# Shaping a nanobody's interface with a nuclear transport factor 2 family protein

The target was a nuclear transport factor 2 family protein from Bacteroidota.

Target sequence: MNIKAIVIIMVLALFSCKERRTNTIEKTNKNTVTENMESKNHSIVQKAVEDWISGKGSFFDLLDEDMIWRVTGNAPYSGIYKGKKEFMDKAVIPINEFLSTALEPELIDINASEDIVWFQWKGRAKAVDGNDYINEYAWKLKLNDDGKIVNVDAFLDTYALAKLVEL

Starting nanobody (VHH), numbered sequentially along the chain: QVQLQESGGGLVQAGGSLRLSCAASGSDSIIRMFGWYRQAPGKQREFVAISLGDRTKYAGSVKGRFTISRDNAKNTVYLQMNSLEPEDTAVYYCNVAYGIDFYWGQGTQVTVSA

Computed backbone of the complex, before any changes:
Amino acid sequence: MNIKAIVIIMVLALFSCKERRTNTIEKTNKNTVTENMESKNHSIVQKAVEDWISGKGSFFDLLDEDMIWRVTGNAPYSGIYKGKKEFMDKAVIPINEFLSTALEPELIDINASEDIVWFQWKGRAKAVDGNDYINEYAWKLKLNDDGKIVNVDAFLDTYALAKLVEL
Amino acid sequence: QVQLQESGGGLVQAGGSLRLSCAASGSDSIIRMFGWYRQAPGKQREFVAISLGDRTKYAGSVKGRFTISRDNAKNTVYLQMNSLEPEDTAVYYCNVAYGIDFYWGQGTQVTVSA
């Protein structure tokens, strides 16, 4: 039985498309392509987050097999993971061993700019000793043209993570 | 898919001892995290003890009386419960984290009579 309880708070970022320059068709075409890329990337991440929240899929299915994941800060598990397998084996799975429930994600915000998507969320789980584990995240996601994630800079509350894994 | 089977519960007098077992099956690798939890009637499930690799931790109410141990060859965790008190009466559950998933056993009843 998969226990992924989900709380959804949706905040939609609005793209602001201001003035066009008259007689600048090439710049107008570049802006339209950029806005289409940003909208597509936003939708890809939004859907993956919604599927994660509803238990319909793993957010990590969006990761390219050769992606690079950086956990920022100076906590245990901070550092650079090269490839999805290394990230799963050396960070995700070992950290889960300090939990008795999966993280329940709450979406805070998603903002896209060109091939970058910022994804802000809050997670709640039970630690193995019965205490609540609460963390807040900002993930900088870089997508390739196929809509797969190729780089992540993951910012989080490293003090909360350090306390979790100090068993 | 991991399956857990608890055993070893029963009825004992206060001051007595019981040894619980939780056998895990269906994993391809050794399970690194086993937890024991308990739930008394009308109460929420509470932490009892965990074994994670070579580390252990106990709830304050059982420290010094209960000992968690494991046999990795059998993918089995044990809870030795000594100096049992009526307040230890509960259903005891085994919990495992394996991969990205979490598994719970069906529970085994422990009843401590005065």
């Amino acid at each position: 039985m998969n226990i992924k309880a989900i709380v959804i708070i949706m905040v939609l970022a609005l793209f602001s498309c201001k003035e066009r320059r008259t007689n600048t068709i090439e710049k107008t075409n570049k802006n339209t392509v950029t806005e289409n890329m940003e909208s597509k990337n936003h939708s890809i991440v939004q859907k993956a987050v919604e599927d994660w929240i509803s238990g319909k899929g793993s957010f990590f299915d969006l990761l390219d097999e050769d992606m690079i994941w950086r956990v920022t800060g100076n906590a245990p598990y901070s550092g650079i993971y090269k490839g999805k397998k290394e990230f799963m084996d050396k960070a995700v799975i070992p950290i889960n061993e300090f939990l008795s429930t999966a993280l329940e994600p709450e979406l805070i915000d998603i903002n896209a700019s060109e091939d970058i998507v910022w994804f802000q969320w809050k997670g709640r789980a039970k630690a193995v000793d019965g205490n609540d584990y609460i963390n807040e995240y900002a993930w900088k996601l870089k997508l390739n043209d196929d809509g797969k994630i190729v780089n992540v800079d993951a910012f989080l509350d490293t003090y909360a993570l350090a306390k979790l894994v100090e068993l | 898919q991991v399956q857990l089977q608890e055993s070893g519960g029963g009825l004992v007098q206060a001051g007595g001892s019981l040894r619980l077992s939780c056998a895990a099956s269906g994993s391809d690798s050794i399970i690194r995290m086993f937890g024991w939890y308990r739930q008394a009637p009308g109460k929420q499930r509470e932490f009892v003890a965990i074994s994670l690799g070579d580390r252990t931790k106990y709830a304050g109410s059982v420290k010094g009386r209960f000992t968690i141990s494991r046999d990795n060859a059998k993918n089995t965790v044990y809870l030795q419960m000594n100096s049992l008190e009526p307040e230890d009466t509960a259903v005891y559950y085994c919990n495992v984290a394996y991969g990205i998933d979490f598994y719970w056993g069906q529970g085994t009843q422990v009843t401590v009579s005065a």

All structures and binding outcomes here are in silico predictions, not measurements.

## CDR3 beside target E97

The first variant carried A97R in the binder's CDR3, and the predicted verdict was strongly destabilizing for binding. The original alanine only grazed target N96, E97 and L99. With arginine there, the binder could not be placed reliably on the target. A positive charge near a glutamate can look attractive, but the long side chain may simply have had no room. The starting design remained the baseline, the best design so far and the one on which the next change was made.

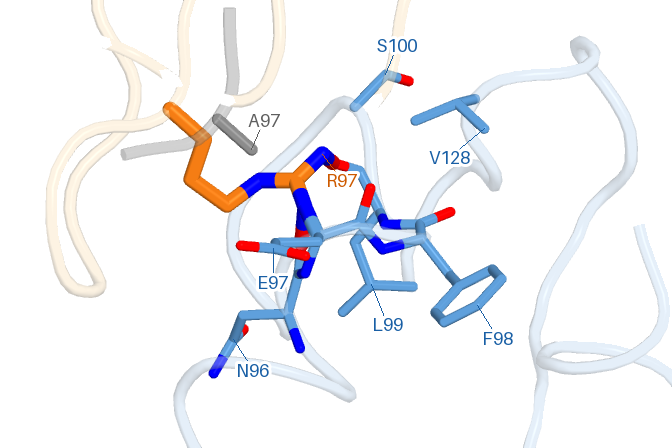
Binder change A97R, with the old side chain in gray, the new one in orange, and target N96, E97, F98, L99, S100 and V128 in blue. Throughout, dashed lines are the polar contacts of just the one model drawn; the discussion ignores those that don't recur across predictions.

Modeling suggested that, upon A97M, the binder lost much of its affinity for the target. Alanine's light contacts again gave way to a complex with no dependable arrangement. Methionine is flexible and uncharged, so size seemed a likelier common cause than charge. The baseline kept its alanine.

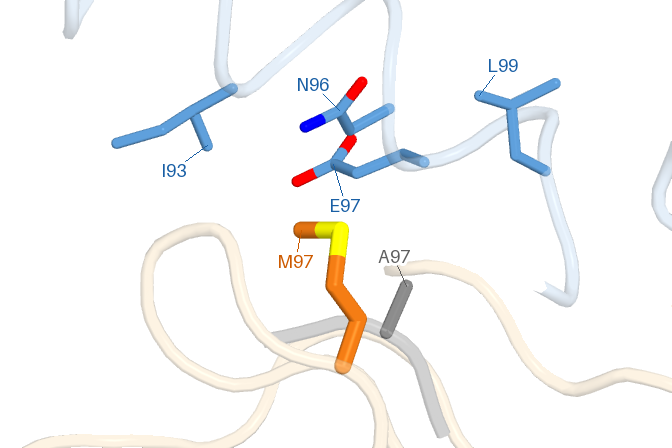
Binder change A97M beside target I93, N96, E97 and L99.

## CDR2 at target V128

For I50Q, in CDR2, computed affinity showed a steep decline from the baseline. Binder I50 had rested against target V128, pairing two hydrophobic side chains, whereas the glutamine variant had no convincing binding geometry. An amide is costly to bury without hydrogen-bond partners, and a valine side chain offers none, which may explain the loss. Isoleucine stayed.

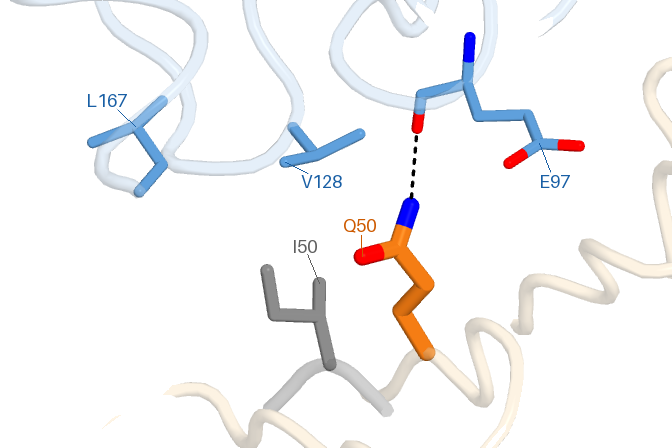
Binder change I50Q with target E97, V128 and L167.

## CDR3 around target N96

Introducing I100W into CDR3 greatly decreased the binder's predicted affinity. Isoleucine had only brushed the helical target residues M88, V92, I93 and N96. A larger side chain might seem able to tighten such a loose fit, but tryptophan left the binder's placement uncertain. Its rigid double ring was perhaps too bulky for the site, and the change was dropped.

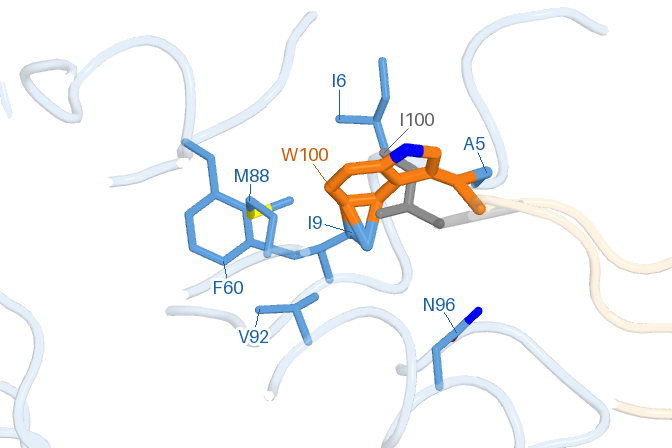
Binder change I100W among target residues including F60, M88, V92 and N96.

According to the prediction, F102I in CDR3 made the binder better at holding the target. Phenylalanine had lain against target N96, L99, S100, T101 and A102, while isoleucine touched only L99, S100 and T101. Contacts appeared elsewhere, however: binder A97 settled against target E97, and the backbone of binder D101 formed a hydrogen bond to target N96.

The smaller side chain, still hydrophobic, may have let the surrounding loop sit more snugly. A change therefore needs to be read through its neighbors' contacts as well as its own. F102I was carried forward as the new baseline.

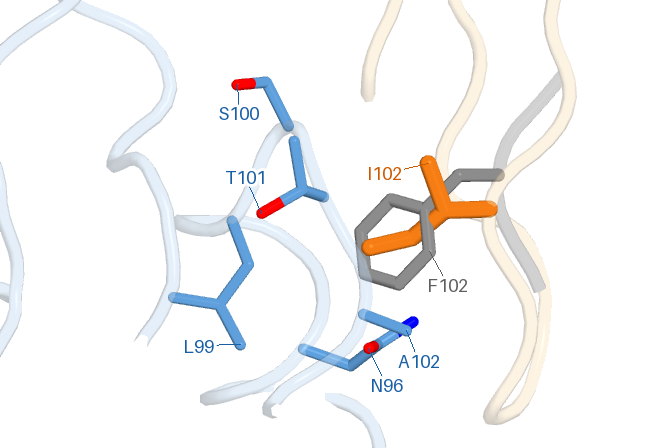
Binder change F102I with target N96, L99, S100, T101 and A102.

The D101T variant, altered at the adjacent CDR3 position, showed reduced binding in the model. The backbone hydrogen bond from binder D101 to target N96 disappeared, leaving threonine in only marginal contact with that residue. Threonine branches close to the main chain and favors different backbone angles from aspartate, so it may have pulled the bond out of alignment. Aspartate was retained.

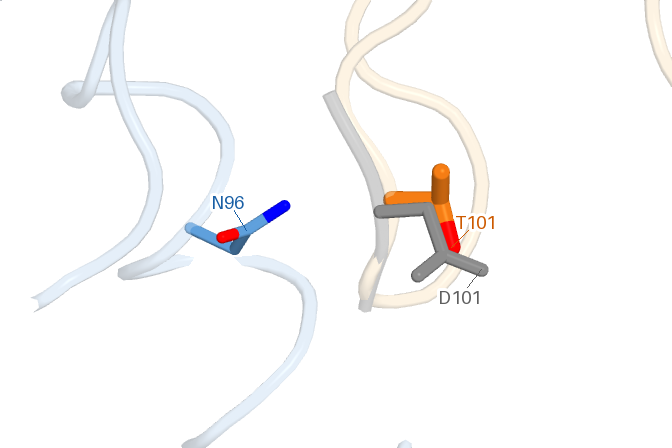
Binder change D101T next to target N96.

The predicted verdict on I100V was neutral for binding. In this baseline, binder I100 skimmed target S58, M88, V92, I93 and N96, and valine kept all of those faint contacts except the one with S58. The carbon that was removed apparently contributed little. With no clear gain, the baseline stood.

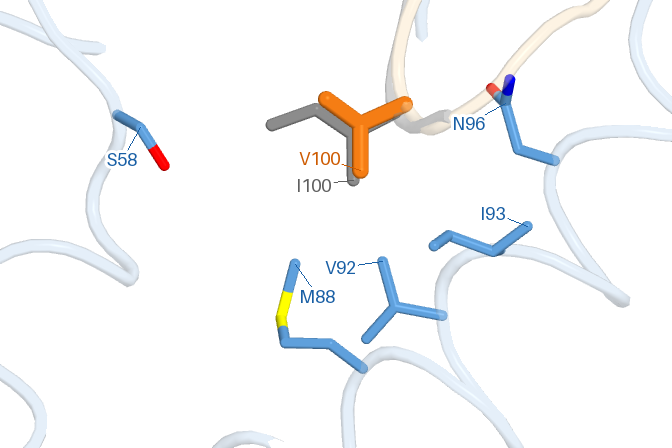
Binder change I100V near target S58, M88, V92, I93 and N96.

## CDR1 and CDR3 around target E97

Modeling suggested that, upon M33R in CDR1, the binder gained a great deal of affinity. Methionine had nestled against target E97 and V128. Arginine preserved both contacts and added hydrogen bonds to the backbone of target E97 and L99. Elsewhere, packing was lost between binder R55 and target F98, and between binder K57 and target D129, although the latter pair kept its salt bridge.

Arginine's hydrocarbon stem can pack much as methionine does, while its guanidinium tip can donate hydrogen bonds to backbone carbonyls. Those new bonds probably outweighed the lost packing. M33R joined F102I in the baseline.

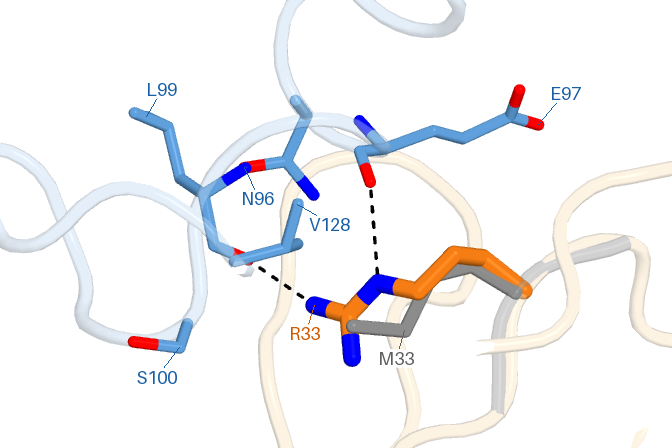
Binder change M33R with target N96, E97, L99, S100 and V128.

With A97V in CDR3, predicted affinity fell far below the new baseline. Alanine had packed against target E97, and valine reached both N96 and E97, while the backbone of binder I100 gained a hydrogen bond to target N96. In exchange, binder R33 lost its packing with target V128, binder N95 lost its packing with target S100, and binder D101 lost its backbone hydrogen bond to target N96.

Even this modest increase in size seemed to push the neighbors out of position. Together with the arginine and methionine variants, it suggested that alanine suited the site because it was small. The change was discarded.

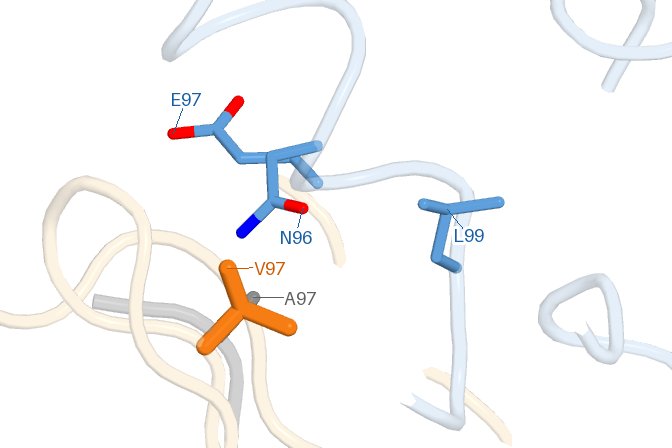
Binder change A97V beside target N96, E97 and L99.

Introducing R33Y into CDR1 sharply decreased the computed affinity. Arginine had bonded to the backbone of target E97 and L99 and leaned against E97 and V128, but tyrosine yielded no trustworthy complex to compare. Both methionine and arginine are slender and flexible, so a stiff ring may have fitted poorly, and its hydroxyl would be unlikely to replace arginine's hydrogen bonds. The baseline kept R33.

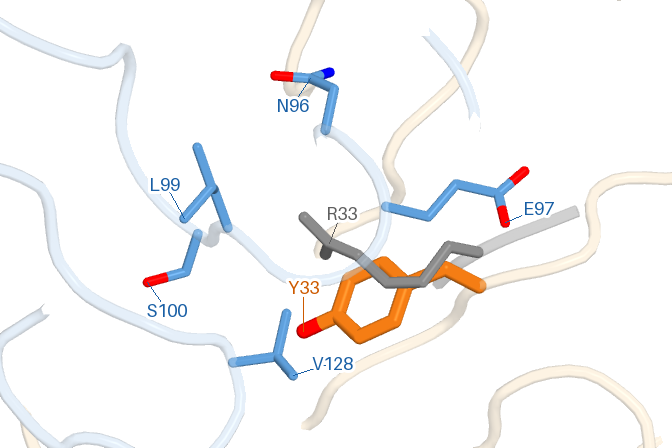
Binder change R33Y with target N96, E97, L99, S100 and V128.

## CDR3 near target V92 and CDR2 near target L167

According to the prediction, I100T made the binder no better or worse at holding the target. Like valine, threonine lost the faint contact with target S58 and stayed just within reach of M88, V92, I93 and N96. Tolerance of a polar group implied that this position supplied little hydrophobic packing, even though tryptophan had pointed to a limit on size. The change was not carried forward.

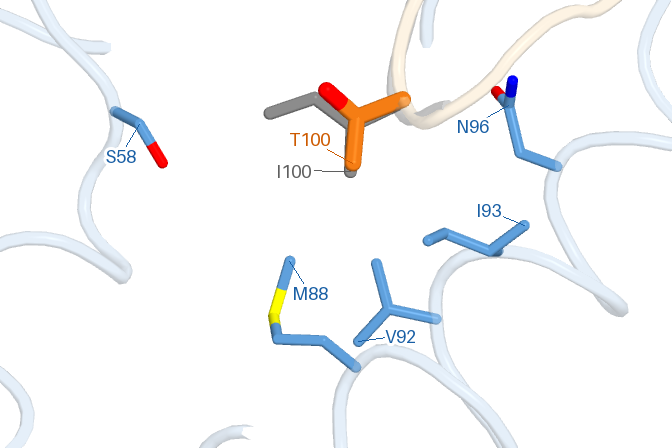
Binder change I100T near target S58, M88, V92, I93 and N96.

The R55K variant, in CDR2, showed essentially unchanged binding in the model. Lysine lay against target L167 just as arginine had. Both have a long hydrocarbon stem and a positive tip, so this conservative change suggested only that the guanidinium group itself was dispensable. The baseline stayed as it was.

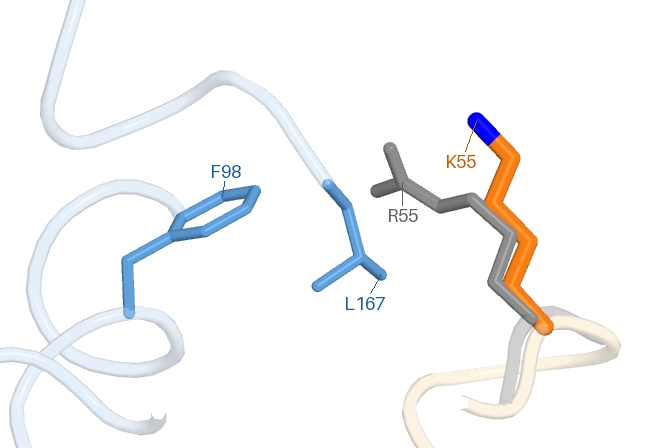
Binder change R55K with target F98 and L167.

For R55I, the computed verdict was also neutral for binding. Isoleucine maintained the contact with target L167, although binder K57 no longer packed against that leucine. Since removing the charge had no clear cost, binder position 55 probably offered mainly a nonpolar surface, which arginine, lysine and isoleucine could all provide. Arginine remained in place.

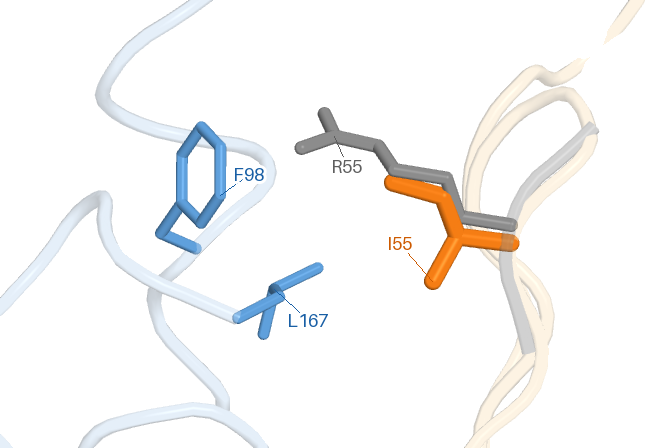
Binder change R55I with target F98 and L167.

## CDR3 along target N96 to T101

Modeling suggested that, upon D101F, the binder retained about the same affinity. Phenylalanine preserved aspartate's backbone hydrogen bond to target N96, despite being larger, aromatic and uncharged. Threonine had lost that bond and fared worse, so the backbone's position appeared to matter more here than the side chain's charge. The change was not adopted.

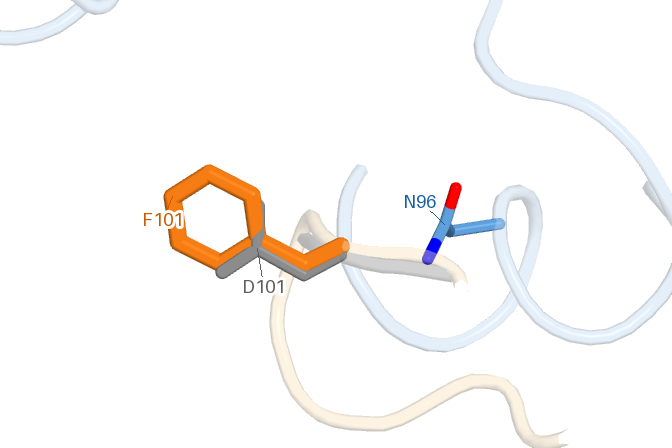
Binder change D101F next to target N96.

For I102L, predicted affinity declined from the baseline. In that baseline, binder I102 rested against target N96, L99, S100 and T101, and leucine touched the same residues. The variant even gained packing between binder F47 and target V128, and between binder K57 and target D129. The contacts therefore did not explain the decline, though the different branching of the two isomers may have affected the fit. Isoleucine was kept.

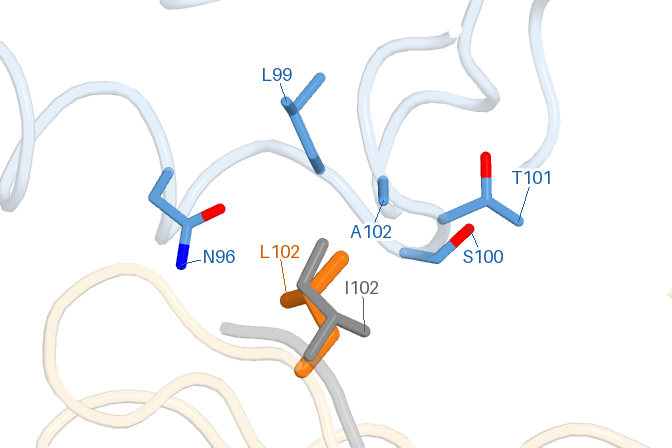
Binder change I102L with target N96, L99, S100, T101 and A102.

## The interface as a whole

The best design overall was M33R+F102I. It was predicted to bind far better than the starting nanobody, and its interface was modeled with confidence.

Final sequence: QVQLQESGGGLVQAGGSLRLSCAASGSDSIIRRFGWYRQAPGKQREFVAISLGDRTKYAGSVKGRFTISRDNAKNTVYLQMNSLEPEDTAVYYCNVAYGIDIYWGQGTQVTVSA

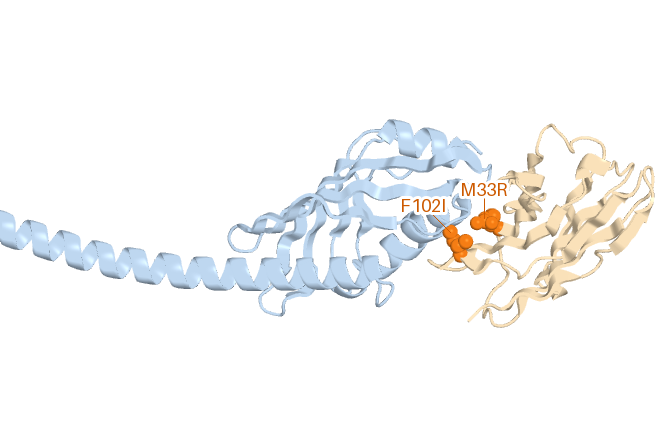
The whole final complex, with the target in pale blue, the binder in pale orange, and the side chains changed by M33R+F102I as orange spheres.

The predictions favored a binder that gripped the target's N96 to T101 stretch and its V128 and D129 loop, often through the target's backbone. Arginine was the preferred residue tested at binder position 33, where it combined packing with hydrogen bonds to the backbone of target E97 and L99. Binder N95 and framework W104 bonded to the backbone of target S100, and framework Y37 to that of target V128. Salt bridges joined binder R32 to target E97 and binder K57 to target D129. These supporting residues were never varied, so their individual importance remained untested.

Around those polar contacts, the predictions favored closely fitting nonpolar side chains on the binder: a small alanine at position 97 and isoleucines at 50 and 102. Position 101 accepted aspartate or phenylalanine, both of which kept the backbone bond to target N96. Position 55 tolerated arginine, lysine or isoleucine, and position 100 tolerated isoleucine, valine or threonine. The choices predicted to weaken binding, and so best avoided, were side chains larger than alanine at 97, tyrosine at 33, glutamine at 50, tryptophan at 100, threonine at 101, and leucine or phenylalanine in place of isoleucine at 102.